User: An exposed phenylalanine sits on a helix of my target, large ribosomal subunit protein uL22 from the Parcubacteria group, and I have a 72-residue minibinder designed for that surface.

Target: MKAILNNYRQAPRKVRLAADFLRGQMVVDAEAQLDALTKKASPILKKLLASAVANAVHNNKVEKAKLFIKEIAVDKGLVMKRFFPGAHGRAYPLRRKNSHIKLVLGVKE

Starting binder: SEDEEEIARAARALMAEVLIRIMDSDDDDDEELIRKAIKRLKKFAKKLKGSPFGPRLKRFIRSLERYLKDDD

Backbone model:
């Protein structure tokens, strides 16, 4: 009962913070909290959660009310480096930060 | 117990507010906000030591501290 999102364009440390906020919660509680959260981050996390729930309900025949967030794993994704001329003649790196997210649901009895 | 529930609600509200502001930010210049939030959340954590919410609050505080040290 899982969903994966690769190369999400958000810094891994920000995604980890959201993961820690959600981890261990019942799915219904997490959905309510995500509805109250930000317009920028909430839709993608809601979509990932919805995908995992759909897999659990349709493929594993589990009641949504018994589902909880067992694990959210966040890894650093692709980092693209570019160098641009900076102040005082120094080049500085430009890094695009991506995240690899795995969401795993569990069943509460 | 009633005071503990009120303190827990305040702590949850602060946790959510901090998360929202970090996730909506397009820059990484949120260190001052996070340091202030850690101070306030630690005060809540002392008052919630025996609460079922306590472990979750402590985990979030550690995550904020890691966020400040992470250069990513």
């Amino acid at each position: 009962m899982k969903a994966i999102l690769n190369n999400y364009r958000q810094a891994p440390r920000k995604v980890r913070l959201a993961a820690d906020f959600l981890r261990g919660q019942m799915v219904v509680d997490a959905e309510a909290q995500l509805d109250a959260l930000t317009k920028k981050a909430s839709p993608i996390l809601k979509k990932l959660l919805a995908s995992a729930v759909a897999n659990a309900v349709h493929n594993n025949k589990v009641e949504k009310a018994k589902l909880f967030i067992k694990e959210i794993a966040v890894d650093k994704g692709l980092v693209m480096k570019r160098f641009f001329p900076g102040a005082h003649g120094r080049a500085y790196p430009l890094r695009r930060k991506n995240s690899h997210i795995k969401l795993v649901l569990g069943v509460k009895e | 117990s009633e005071d503990e529930e009120e303190i827990a609600r305040a702590a949850r509200a602060l946790m959510a507010e901090v998360l929202i502001r970090i996730m909506d930010s397009d820059d990484d210049d949120d260190e001052e906000l996070i340091r202030k939030a850690i101070k306030r959340l630690k005060k809540f954590a002392k008052k919630l030591k025996g609460s079922p919410f306590g472990p979750r609050l402590k985990r979030f505080i550690r995550s904020l501290e890691r966020y400040l040290k992470d250069d990513d």

How do they meet?

Advisor: Every structure and binding effect here is computed, not measured. On the binder's first helix, Met15, Ala16 and Leu19 surround that phenylalanine, target Phe21. Its third helix lays Phe60 against target Leu17 and Phe21, while binder Asp28 and Arg66 form salt bridges with target Arg13 and Asp20, respectively.

User: Does the Ile20Asn/Ile22Val design bind more tightly than the starting binder?

Advisor: Yes, it is predicted to bind more tightly. On the first helix, Asn20 keeps isoleucine's contact with target Leu37 and adds Lys39, so a polar side chain may suit this loop. The smaller Val22 still meets target Lys14 and Leu17, and binder Arg56 gains a hydrogen bond to target Gln25. Either swap could be responsible. This design becomes the parent, the best so far, on which further swaps are made.

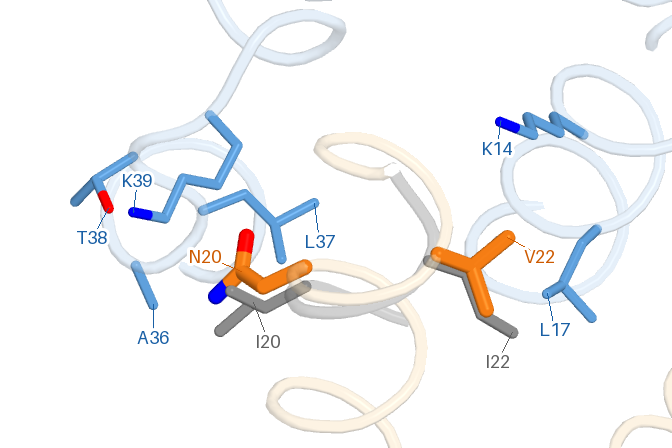
Ile20Asn/Ile22Val near target Lys14, Leu17, Leu37 and Lys39, with old side chains gray, new ones orange and target residues blue. In every panel, a dashed line is a polar contact in that particular model; the description keeps to bonds found in a majority of the models.

User: Does Val22Ile/Asp28Tyr tend to improve or spoil binding?

Advisor: It seems to do neither in the predictions. Ile22 makes the same contacts as valine. In the binder's loop, Tyr28 gives up the salt bridge to target Arg13, but binder Asp29 takes it over, which may cushion the loss. The parent stays.

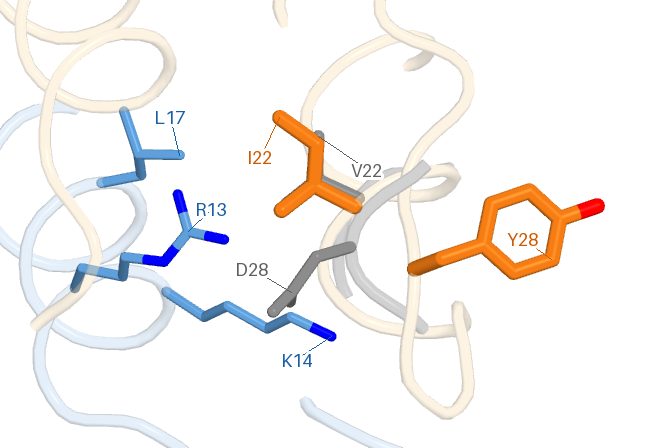
Val22Ile/Asp28Tyr beside target Arg13, Lys14 and Leu17.

User: Does Ala16Ile/Tyr67Leu reduce the binder's hold?

Advisor: No, the predicted hold is essentially unaffected, and neither swap is kept. Ile16 rests against target Phe21 and Ala36, where alanine only grazes the surface. On the third helix, Leu67 retains the backbone hydrogen bond to target Arg13 but loses tyrosine's contact with Lys14. The gain and loss may cancel.

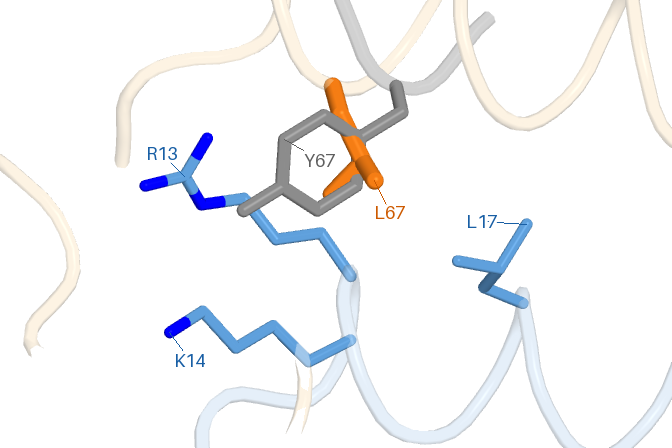
Tyr67Leu beside target Arg13, Lys14 and Leu17.

User: If Ser25His/Tyr67Phe is the only difference from the parent, does binding remain the same?

Advisor: Yes, computed binding remains about the same, so the parent stands. Binder positions 25 and 67 hydrogen-bond to target Lys14 and Arg13 through their own backbones, which may explain the tolerance. Phe67 keeps tyrosine's contacts and adds target Leu17, suggesting the hydroxyl is dispensable.

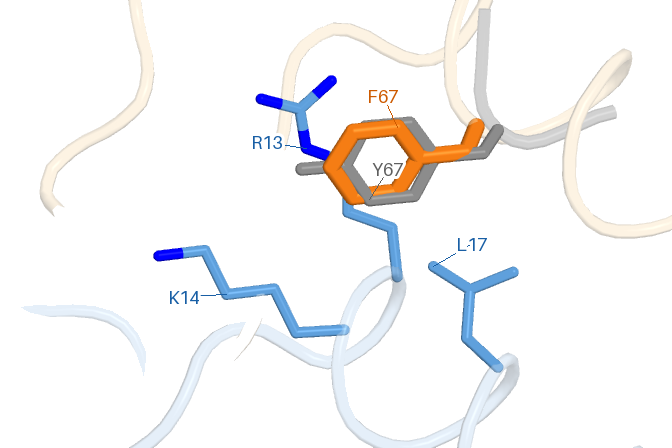
Tyr67Phe with target Arg13, Lys14 and Leu17.

User: I only have budget for designs that improve binding. Does Met23Phe/Arg56His qualify?

Advisor: It qualifies; predicted binding goes up. Near the end of the first helix, Phe23 loses methionine's backbone hydrogen bond to target Gln10 but still lies against Gln10, Lys14 and Ala41, and adds Ala18 and Lys40. A broad ring plausibly fills the space between alanines and the hydrocarbon stems of lysines better.

On the third helix, His56 trades arginine's hydrogen bonds to target Gln25 and Gln33 for one to the Arg23 backbone and packing against Phe21. Binder Asn20 also gains a hydrogen bond to the backbone of target Ala36. The credit cannot be divided, and both swaps enter the parent.

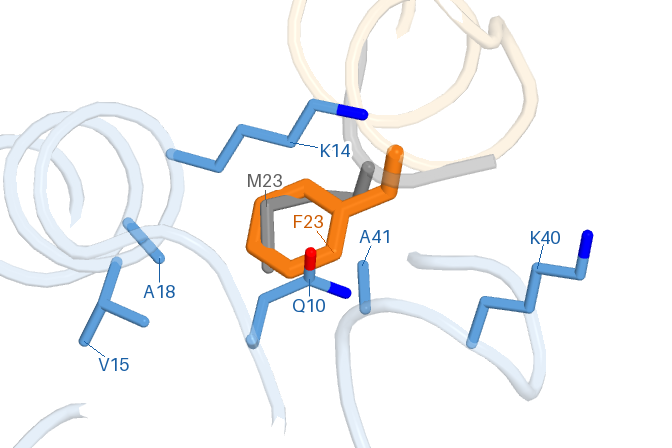
Met23Phe among target Gln10, Lys14, Ala18, Lys40 and Ala41.

User: Tell me whether Asn20Leu/Phe60Asn gains or loses affinity.

Advisor: It loses predicted affinity and is dropped. Leu20 still touches target Leu37 and Thr38, but has no amide to hydrogen-bond with the backbone of Ala36 and Thr38. Asn60 hardly reaches target Asp20 and Phe21, which phenylalanine covers. Either loss could matter.

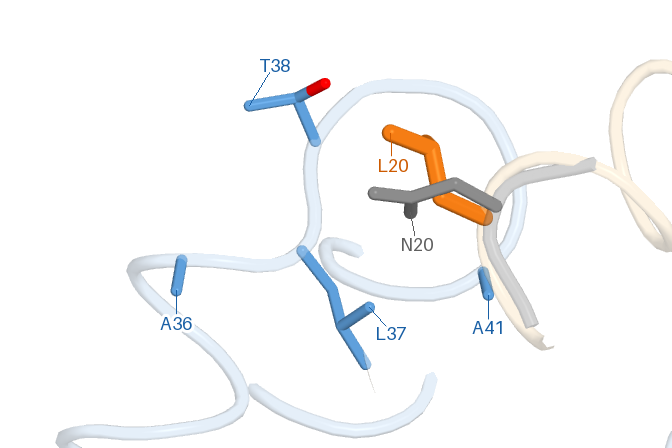
Asn20Leu beside target Ala36, Leu37 and Thr38.

User: Does Phe23Gln/Asp70His bind more tightly than the parent?

Advisor: No, it is predicted to bind far less tightly. Gln23 hydrogen-bonds to target Gln10 and the Lys14 backbone, but of the ring's packing partners it keeps only Ala41. In the binder's tail, His70 stays against target Arg13, as aspartate does. The likelier cause is lost packing that hydrogen bonds fail to repay. The parent stays.

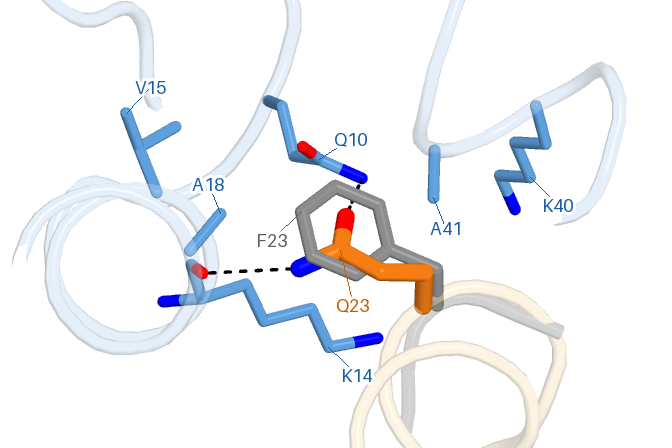
Phe23Gln among target Gln10, Lys14, Ala18 and Ala41.

User: Is Leu19His/Phe60Leu likely to improve binding or spoil it?

Advisor: It is expected to spoil it badly, so neither swap is kept. Binder Leu19 sits among target Leu17, Ala18, Phe21 and Leu37, while the more polar histidine leaves Phe21 and touches Thr38. Leu60 only brushes target Phe21, and binder Ala16 loses it too. Both helices thus loosen around that ring, a plausible reason for the drop.

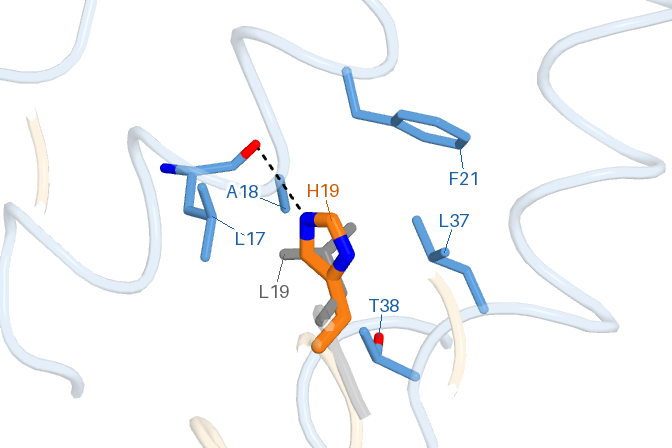
Leu19His among target Leu17, Ala18, Phe21, Leu37 and Thr38.

User: Does Arg12Gly/Phe60Arg reduce the hold on the target?

Advisor: Yes, the modelled hold is reduced, and the parent remains. Binder Arg12 has little contact to lose, though glycine may destabilize the first helix. Arg60 still touches target Phe21 and hydrogen-bonds to its backbone, but binder His56 loses its own bond there and Ala16 slips off the ring. A flexible, charged chain may be a poor substitute for phenylalanine here.

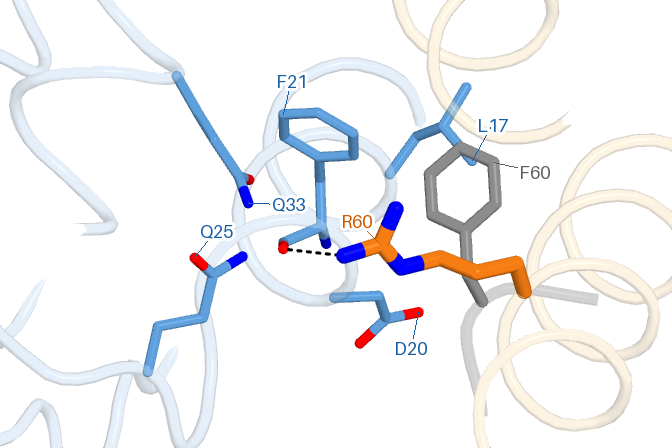
Phe60Arg near target Leu17, Asp20 and Phe21.

User: With Met15Leu/Leu19Phe as the only change, does binding stay the same?

Advisor: No, predicted binding decreases sharply, and the design is set aside. Phe19 keeps only target Ala18 from leucine's hydrophobic patch, and Leu15 scarcely reaches target Phe21, where methionine rests. Both replacements are nonpolar, which suggests that shape matters here as well as hydrophobicity.

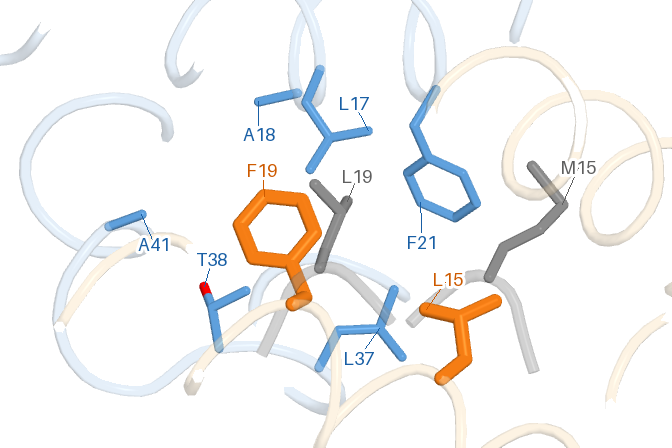
Met15Leu/Leu19Phe near target Leu17, Ala18, Phe21 and Leu37.

User: Does Ala16Leu/Phe23Asp qualify for my budget?

Advisor: It doesn't; computed binding goes down. Leu16 extends beyond target Phe21 to Ala36 and Leu37. Asp23 hydrogen-bonds to target Gln10 but packs only against Lys40, leaving much of the ring's space unfilled. The added packing at 16 and a new salt bridge from binder Asp27 to target Arg13 may soften the loss. The parent stays.

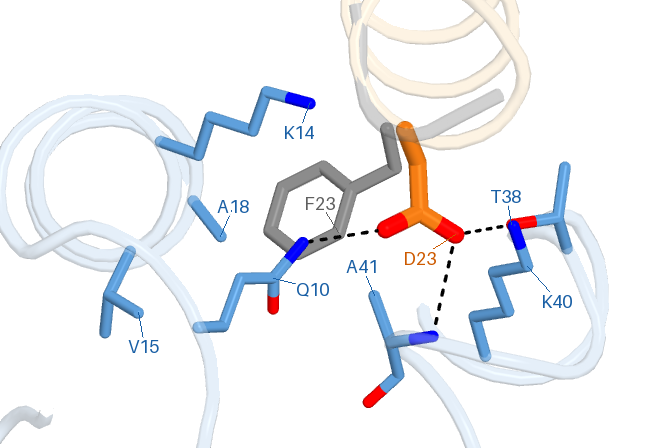
Phe23Asp among target Gln10, Lys14, Ala18 and Lys40.

User: Does Arg59Ile/Phe60Tyr gain or lose affinity?

Advisor: Neither; predicted affinity is about unchanged, so the parent stands. At third-helix position 59, arginine and isoleucine both just skim the target. Tyr60 loses contact with target Asp20 but stays against Phe21. Although some contacts elsewhere lapse, an aromatic ring at 60 appears sufficient.

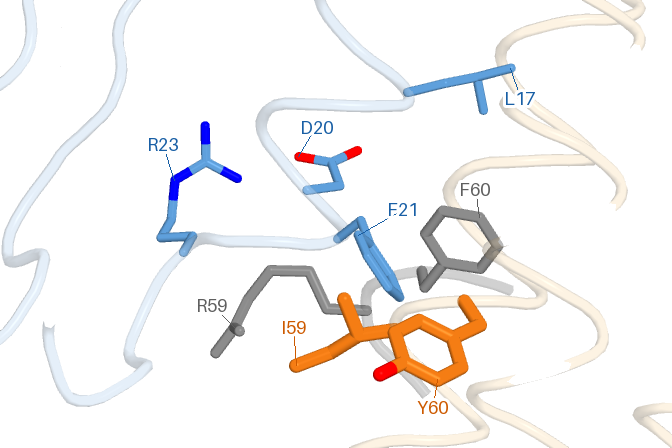
Arg59Ile/Phe60Tyr near target Asp20, Phe21 and Arg23.

User: Does Leu19Glu/Arg59Asn bind more tightly than the parent?

Advisor: No, far less tightly by prediction, and it is dropped. Glu19 loses target Leu17 and brings a carboxylate among Ala18, Phe21 and Leu37. Shielding that charge from water is probably costly. Asn59 has no lasting contact, but arginine makes little there anyway, so suspicion falls mainly on position 19.

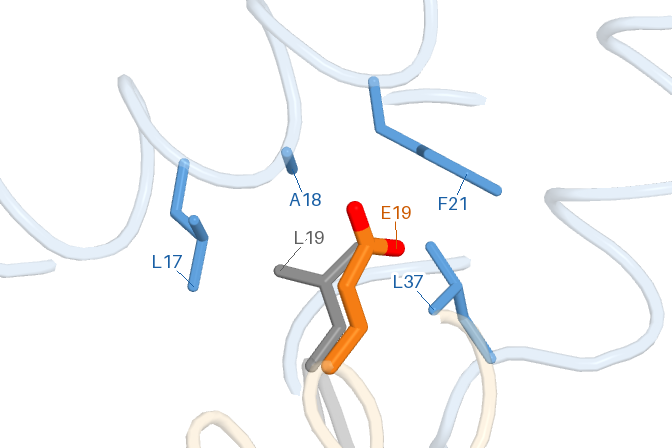
Leu19Glu among target Leu17, Ala18, Phe21 and Leu37.

User: Does Ala16Ile/Asp72Gln tend to help binding or spoil it?

Advisor: It is predicted to do neither. Ile16 adds target Ala36 to alanine's contact with Phe21. At the binder's tip, Gln72 keeps target Arg13 but lets go of Pro12 and Lys97. These changes may be minor or may offset each other, and the parent stays.

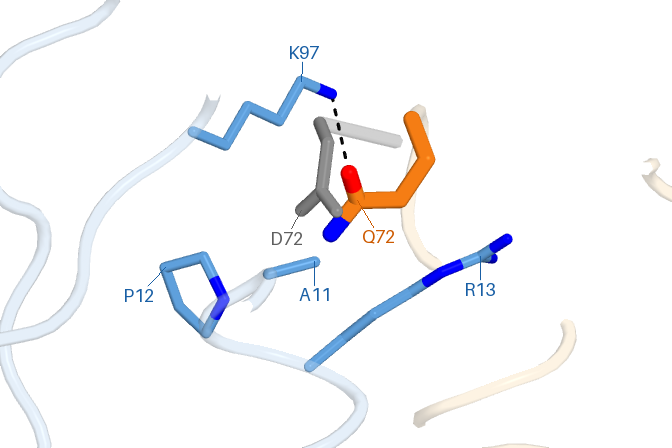
Asp72Gln near target Pro12, Arg13 and Lys97.

User: Does Phe23Arg/Tyr67Met reduce the binder's hold?

Advisor: Yes, the predicted hold is reduced. Arg23 makes a backbone hydrogen bond to target Lys14 but has none of the ring's packing, and its charge may sit poorly near the target's lysines. Met67 keeps target Lys14 while losing Arg13 and Leu17. Both swaps may contribute, and neither is kept.

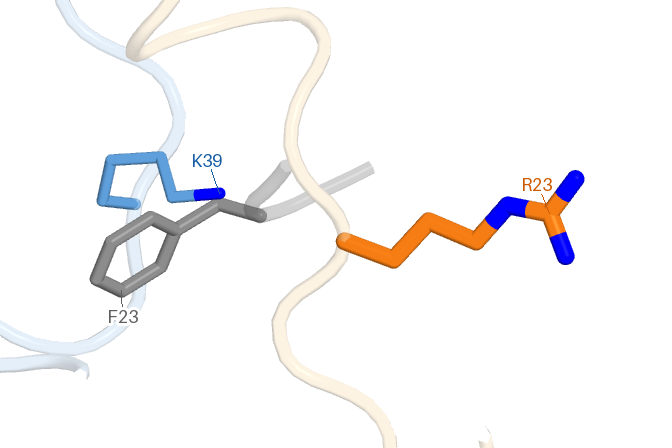
Phe23Arg with target Lys39, the old binder laid onto the new pose.

User: If only Arg59Gln/Ser63Gly changes, does binding remain the same?

Advisor: No, it is expected to increase. Gln59 hydrogen-bonds to the backbone of target Asp20 and Arg23, which arginine only grazes. A turn further along the helix, Gly63 gives up serine's hydrogen bond to target Asp20, though its small size might let the helix settle differently. Binder Asp27 also gains salt bridges to target Lys14 and Lys97. Neither swap is isolated, and both join the parent.

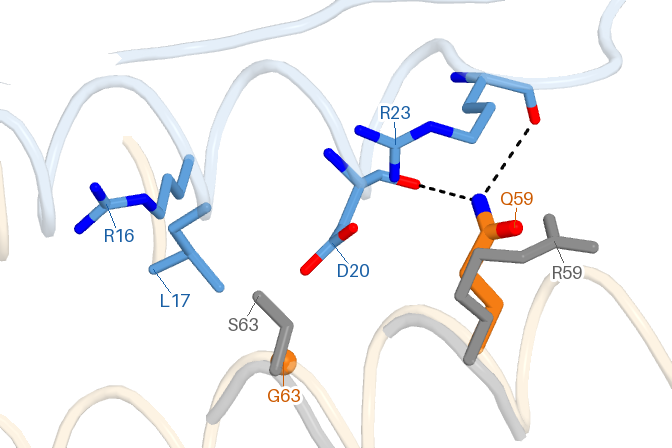
Arg59Gln/Ser63Gly near target Leu17, Asp20 and Arg23.

User: On the same budget rule, does Ala16Ile/Asp71Leu qualify?

Advisor: It doesn't; modelled binding goes down, so the parent stays. Ile16 again adds target Ala36, and Leu71 in the tail brushes target Arg13, where aspartate has no stable contact. Binder Asp27 loses its salt bridges, and His56 its hydrogen bond to target Gln25. Since other Ala16Ile designs come out level, removing a negative charge near this basic surface may be the cause, but the local contacts don't explain it.

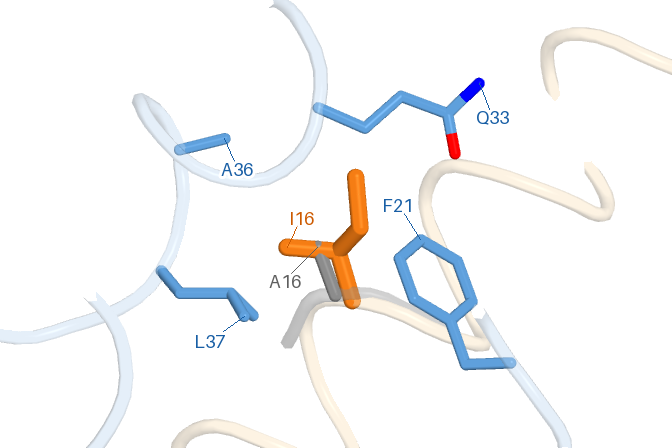
Ala16Ile near target Phe21, Ala36 and Leu37.

User: Which design is best overall?

Advisor: The one carrying Ile20Asn/Ile22Val/Met23Phe/Arg56His/Arg59Gln/Ser63Gly, which is predicted to bind far better than the start.

Its sequence: SEDEEEIARAARALMAEVLNRVFDSDDDDDEELIRKAIKRLKKFAKKLKGSPFGPHLKQFIRGLERYLKDDD

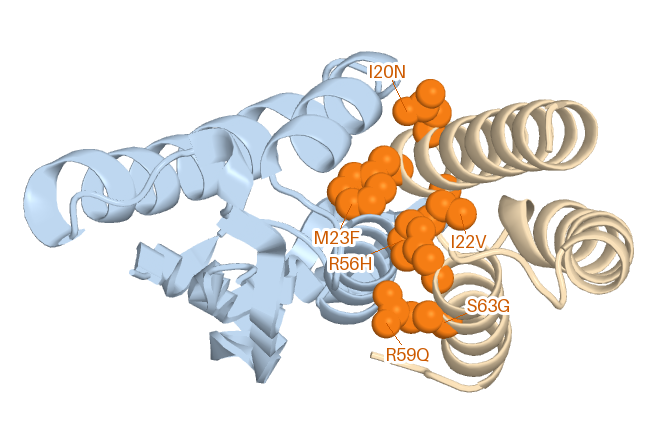
The final complex, with the target pale blue, the binder pale orange and side chains that differ from the start as orange spheres.

User: What does this target want from a binder?

Advisor: The swaps all come in pairs, so these preferences are inferences. The predictions favor a closely fitted nonpolar core: binder Leu19 against target Leu17, Ala18, Phe21 and Leu37, binder Phe23 between target Lys14, Ala18 and Ala41, and phenylalanine or tyrosine at binder position 60 over target Phe21. Binder Met15 and Ala16 help cover that ring.

Around the core, they favor polar side chains that hydrogen-bond to the target's backbone, namely binder Asn20, His56 and Gln59, accompanied by the small Val22 and Gly63. Acidic residues in the binder's loop and tail appear to suit target Arg13, Lys14 and Lys97, while binder positions 25, 28 and 67 tolerate some change.

The predictions disfavor designs with histidine, glutamate or phenylalanine at binder position 19, polar or charged residues at 23, and asparagine, leucine or arginine at 60. Above all, they argue against trading core packing for extra hydrogen bonds.